# Nanobody edits at the interface with a recombinase family protein

The target was a recombinase family protein from Nocardia.

Target sequence: MSYAFTCIPLAYGYVRTDLVAPQRLAETVARLTAAAADHGHELATVFYEDSPQSAALPEAFAELTIECRRSGAHTVFTLPGHLGGMAIPRICLLDFLAARGNAHVWELSS

Starting nanobody, numbered sequentially along the chain: EVQLVESGGGVVQPGGSLRLSCAASGFTSDDYNDYWYRQAAGIERELIATIYSDGSTRYVDSVKGRFTISRDNSENTMYLQMNSLRAEDTGLYYCARFDLGDIPRLYWGQGTLVTVSS

Predicted complex (target, then binder):
Amino acid sequence: MSYAFTCIPLAYGYVRTDLVAPQRLAETVARLTAAAADHGHELATVFYEDSPQSAALPEAFAELTIECRRSGAHTVFTLPGHLGGMAIPRICLLDFLAARGNAHVWELSS
Amino acid sequence: EVQLVESGGGVVQPGGSLRLSCAASGFTSDDYNDYWYRQAAGIERELIATIYSDGSTRYVDSVKGRFTISRDNSENTMYLQMNSLRAEDTGLYYCARFDLGDIPRLYWGQGTLVTVSS
Repeated sequence: MSYAFTCIPLAYGYVRTDLVAPQRLAETVARLTAAAADHGHELATVFYEDSPQSAALPEAFAELTIECRRSGAHTVFTLPGHLGGMAIPRICLLDFLAARGNAHVWELSS
Repeated sequence: EVQLVESGGGVVQPGGSLRLSCAASGFTSDDYNDYWYRQAAGIERELIATIYSDGSTRYVDSVKGRFTISRDNSENTMYLQMNSLRAEDTGLYYCARFDLGDIPRLYWGQGTLVTVSS
């Protein structure tokens, strides 16, 4: 049936690897995958940010934004705190993602 | 070379008004979001107002209806009109620009002091 060709909307994940113990990374990705599925999305890939240290846009976040625009994915799944504590404030990152990626963030609970 | 310079801070009585200015120079992009932050002594900087590249604005609840952010692109200057000032508005006010050009980057001004006291 042609209905099997209806694409499940893609989404991406964003993980700050400095905030996740290496042995818990697989569990973290599984949580993001489950959350995406619960919201009707297929989690296509996870972008990993390992040491953002400057006022410039973090590298993995920039790549994520480009990919959102390219693919038409409009939801990024992440964890509480993963967009915080960097030189660029969380609101600036959200604004950039909206403007250049046409996408928004869904933060998992607890 | 790239620079944001705030001015217009000063001492004002409660209920008074001030207009802050932020002059931008050295920017080559015409695509940016501009912000006002404030910082009271011993507290982290607080975002209070945003003006986006398309001219739309956003405010935190504590300043809604009292403060207005605006921008004059021909003068490369943004403004914060502050009305009905309260003692708790005292602090160092910073402008910031998130340049959305080829290398997106956040720039900060040095701050202008606003003191609201009787």

All structures and effects on binding were computed rather than measured, with each outcome reflecting how a predicted interface was judged.

## CDR3 and positions in CDR1 and CDR2

R105V+L106E, in CDR3 of the nanobody, was predicted to bind more weakly than its parent, the starting design. The pair removed a positive charge and replaced a hydrophobic side chain with an acidic one. Neither parent nor variant could be placed reliably on the target, so contacts did not explain the loss, and the effects of the two edits could not be separated.

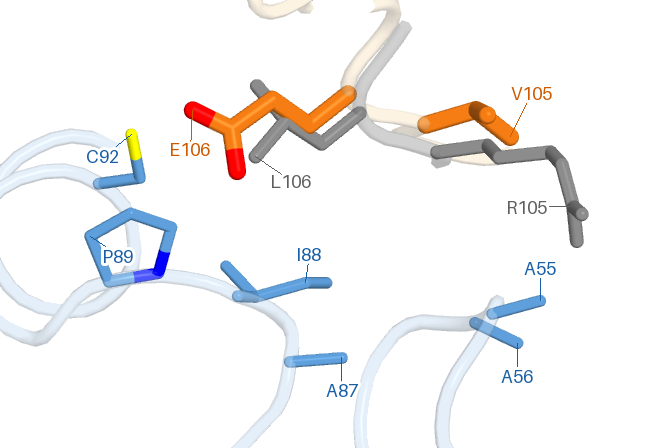
R105V+L106E is shown with target A55, A56, A87, I88, P89 and C92, with old side chains in gray, new ones in orange and target residues in blue. In every panel, a dashed line is a polar contact in that particular model; the text counts only contacts that most of the models share.

T50Q, in CDR2, ranked about level with the parent and was not carried forward. With a longer polar side chain in place of threonine, the binding mode was still unresolved.

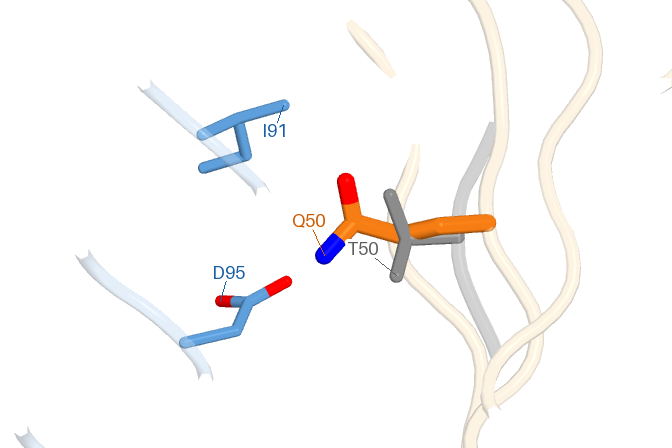
T50Q is shown with target I91 and D95.

The CDR3 edit F98L was computed to be unfavorable. Leucine kept the position hydrophobic but gave up the broad face of an aromatic ring. Without a dependable model of either complex, no particular contact could be tied to the result.

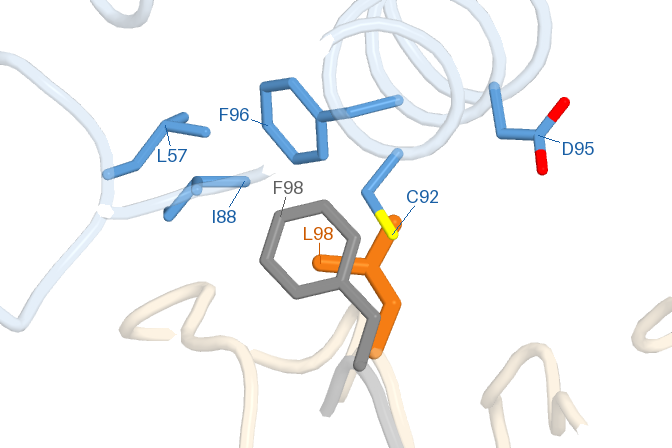
F98L appears alongside target L57, I88, C92, D95 and F96.

With Y35K, in CDR1, the modelled interaction got weaker. A flexible, positively charged chain replaced a rigid ring and its hydroxyl, and the nanobody's position on the target remained uncertain.

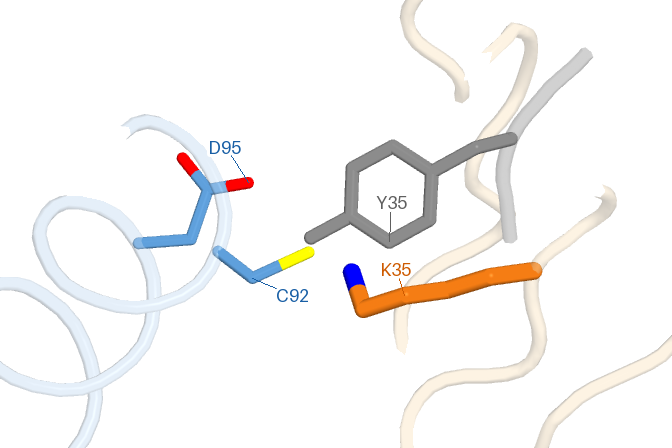
Y35K is drawn with target C92 and D95.

P104S ranked lower than the parent. Serine is more polar than proline and restrains the backbone less, so it may have loosened CDR3 or removed useful nonpolar surface, but there were no reliable contacts to test either idea.

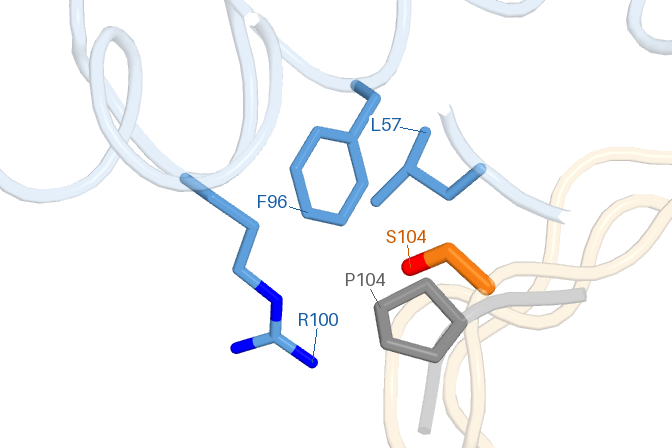
P104S is shown with target L57, F96 and R100.

F98M was predicted to bind more weakly, again without a settled binding mode. Methionine, like leucine, did not substitute for phenylalanine in the starting design, which suggested that hydrophobicity alone was insufficient in this background.

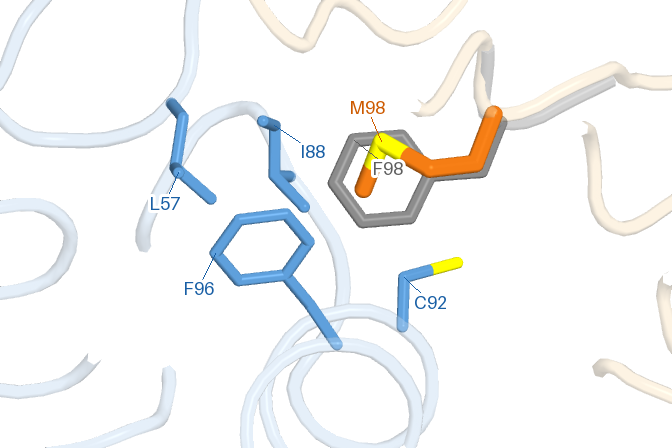
F98M appears with target L57, I88, C92 and F96.

F98L+L106F was computed to be unfavorable, and the starting design remained the parent. The pair exchanged the places of an aromatic and an aliphatic side chain within CDR3. It yielded no trustworthy complex from which to read a cause.

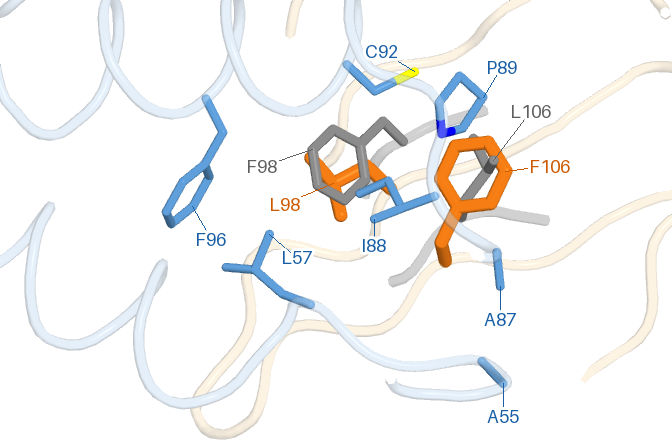
F98L+L106F is drawn with target A55, L57, A87, I88, P89, C92 and F96.

L106F alone was predicted to bind far more tightly and became the parent. The nanobody now adopted a well-defined position, with its F106 resting against target I88 and P89 in a loop and C92 in the adjoining helix. The F106 backbone also formed a hydrogen bond with the backbone of target A55. That bond needs no particular side chain, so the gain probably came from the ring filling the nonpolar patch better than leucine. The previous variant differed from this one only by F98L, which showed that the benefit depended here on keeping the nanobody's F98.

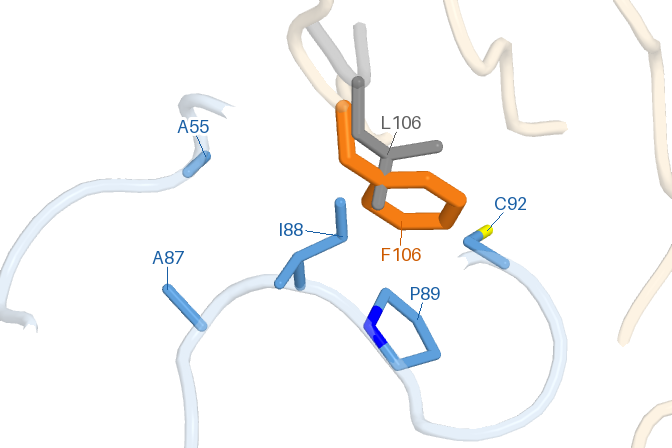
L106F is shown with target A55, A87, I88, P89 and C92.

## The target helix around D95 and the loop at A55

N33F+R105Y strengthened the modelled interaction, and both edits were carried forward. In CDR1, N33 had made no consistent contact, whereas F33 lay against D95 and A99 of the target helix. In CDR3, Y105 covered target A55 and A56, as R105 had done. Elsewhere, nanobody Y35 gained a hydrogen bond to target D95, and framework residue W108 came to rest on target P89. Alanines offer small nonpolar surfaces that a ring can lie across, so either edit could have contributed, and neither was tested alone.

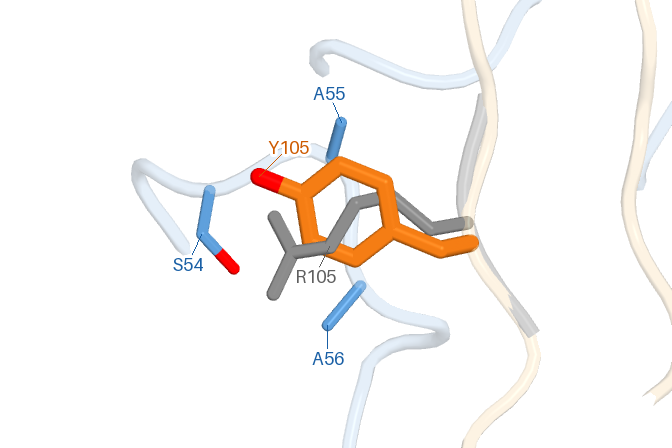
R105Y is drawn with target S54, A55 and A56.

Y52F, in CDR2, ranked higher and became the parent. Y52 had both touched target D95 and formed a hydrogen bond with it. F52 kept the packing without the bond, while nanobody R58 gained a salt bridge to the same aspartate. Removing the hydroxyl may have given arginine access to the carboxylate, trading a neutral partner for an oppositely charged one.

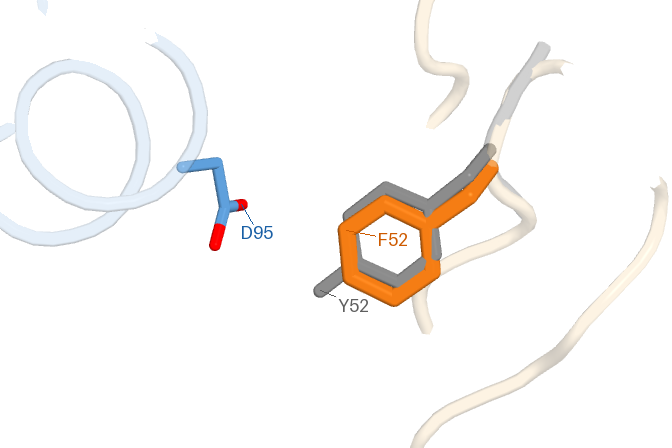
Y52F is shown with target D95.

## CDR3 against the target's nonpolar surface

F98Y was predicted to bind far more weakly. In the parent, nanobody F98 sat among target I88, C92 and F96, but the variant could no longer be placed with confidence. The only addition was a hydroxyl, which probably either crowded this nonpolar site or was buried without a hydrogen-bonding partner.

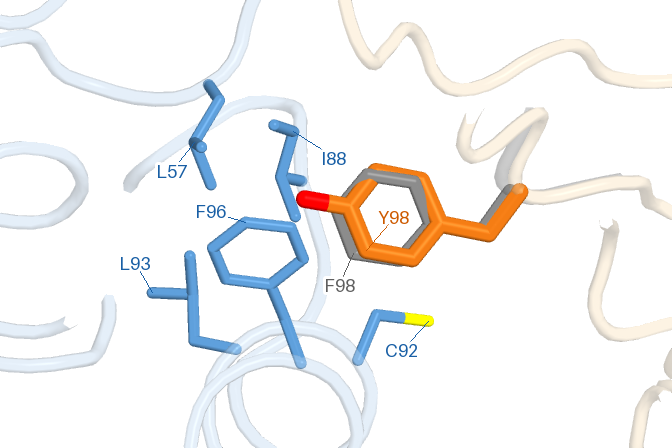
F98Y appears with target L57, I88, C92, L93 and F96.

With Y105L, the modelled interaction got weaker. The nanobody's tyrosine had spanned target A55 and A56, whereas leucine reached only A56. Backbone hydrogen bonds were also lost on either side, between nanobody P104 and target L57 and between nanobody F106 and target A55. The larger side chain appeared to help hold this stretch of CDR3 in register with the target loop.

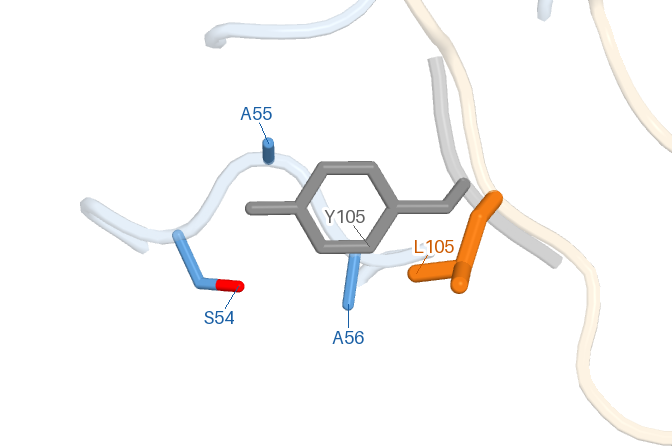
Y105L is drawn with target S54, A55 and A56.

F98L+P104V left predicted binding essentially unchanged, and the parent was retained. Nanobody L98 still touched target I88 and F96 but no longer reached C92. V104 reproduced the contacts of proline, packing against target L57 and F96 and keeping the backbone hydrogen bond to L57. F98L had been unfavorable earlier, so either valine compensated for it or the more developed interface tolerated it better. The paired edits did not distinguish these readings.

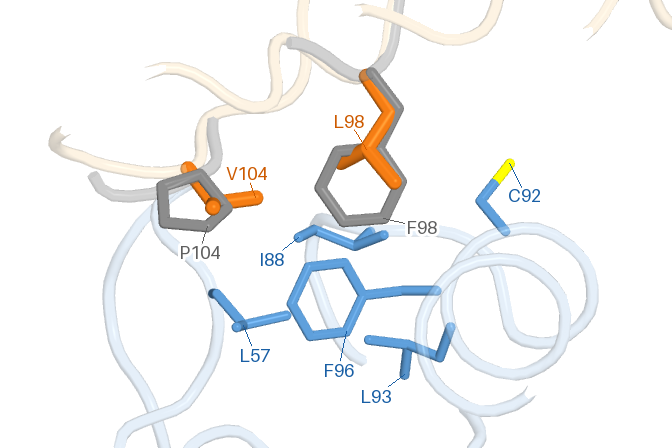
F98L+P104V is shown with target L57, I88, C92, L93 and F96.

## Side chains around target C92 and D95

Y35F+F98M ranked far lower than the parent. Nanobody Y35 had touched target C92 and formed a hydrogen bond with D95, while nanobody F98 had occupied the neighboring nonpolar site. With both the hydroxyl at 35 and the ring at 98 gone, the binding mode became uncertain, and this variant alone could not apportion the loss.

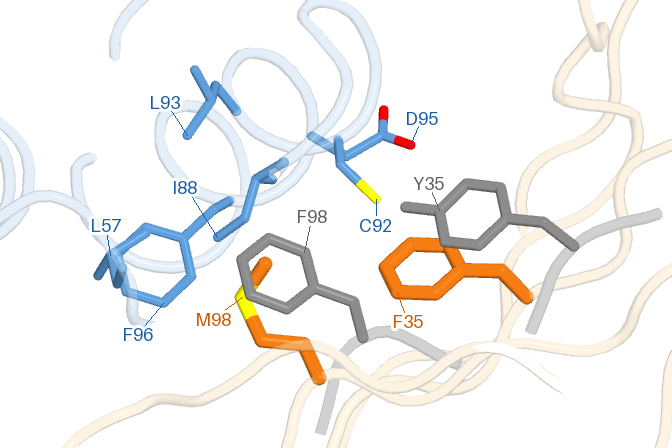
Y35F+F98M appears with target L57, I88, C92, L93, D95 and F96.

T50D+R58I, in CDR2, was computed to be unfavorable. Nanobody T50 had only grazed target D95, whereas D50 put a second negative charge close to it. I58 lost the salt bridge to D95 and made no lasting contact in its place. The wider interface shifted too: nanobody Y35, F98 and L100 gained packing against target I91, L57 and R100, respectively. Meanwhile, nanobody F33 and W108 lost their respective contacts with target A99 and P89, and the backbone hydrogen bond linking nanobody L100 to target R100 disappeared. Replacing attraction with repulsion at the target aspartate was a likely cause, although neither edit was isolated.

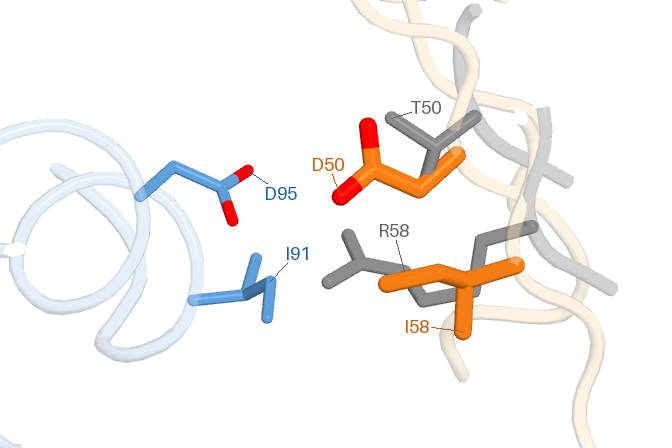
T50D+R58I is drawn with target I91 and D95.

Y35F alone was predicted to bind far more weakly, and the complex was no longer well defined. Phenylalanine retained the ring that had met target C92 but could not form the hydrogen bond to target D95. Removing this hydroxyl was therefore enough for a large loss even without F98M. The same substitution had been favorable at nanobody position 52, so tyrosines bonded to the same aspartate were not of equal value, perhaps because a salt bridge could make up for the lost bond only at 52.

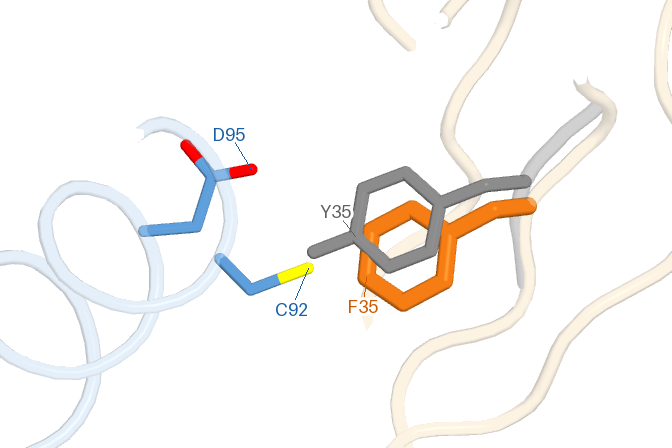
Y35F is shown with target C92 and D95.

## The whole interface

The best design overall carried N33F+Y52F+R105Y+L106F. It had a confidently modelled interface and was predicted to bind far more tightly than the starting nanobody.

Final sequence: EVQLVESGGGVVQPGGSLRLSCAASGFTSDDYFDYWYRQAAGIERELIATIFSDGSTRYVDSVKGRFTISRDNSENTMYLQMNSLRAEDTGLYYCARFDLGDIPYFYWGQGTLVTVSS

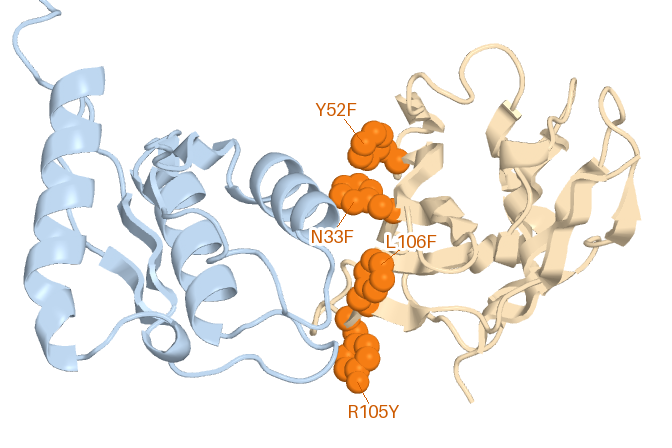
The final complex is shown with the target in pale blue, the nanobody in pale orange and the side chains that differ from the start as orange spheres.

The predictions favored a binder that covered the target's nonpolar surface at I88, P89, C92 and F96 with phenylalanines at CDR3 positions 98 and 106. Next to these, they favored a large side chain such as tyrosine at binder position 105, lying over target A55 and A56 and flanked by backbone hydrogen bonds to that loop. Binder position 104 suited a compact nonpolar residue, either proline or, in the one pairing tested, valine.

Around target D95, the preferred arrangement was a hydrogen-bonding tyrosine at binder position 35, phenylalanine at 52 and arginine at 58, with F33 extending the packing to target A99. Binder D31 formed a salt bridge with target R100, and binder L100 contacted target F96 and R100. From the framework, Y37 and W108 met target P89, and L47 met target I91. These last five binder positions were never edited, so their preferences remained untested.

The predictions disfavored removing the hydroxyl at binder position 35 or adding one at 98 most strongly. They also argued against leucine at 105, serine at 104, and an acid at 50 combined with loss of the arginine at 58. Aliphatic replacements at 98 were at best tolerated, and none appeared in a variant predicted to bind more tightly than its parent.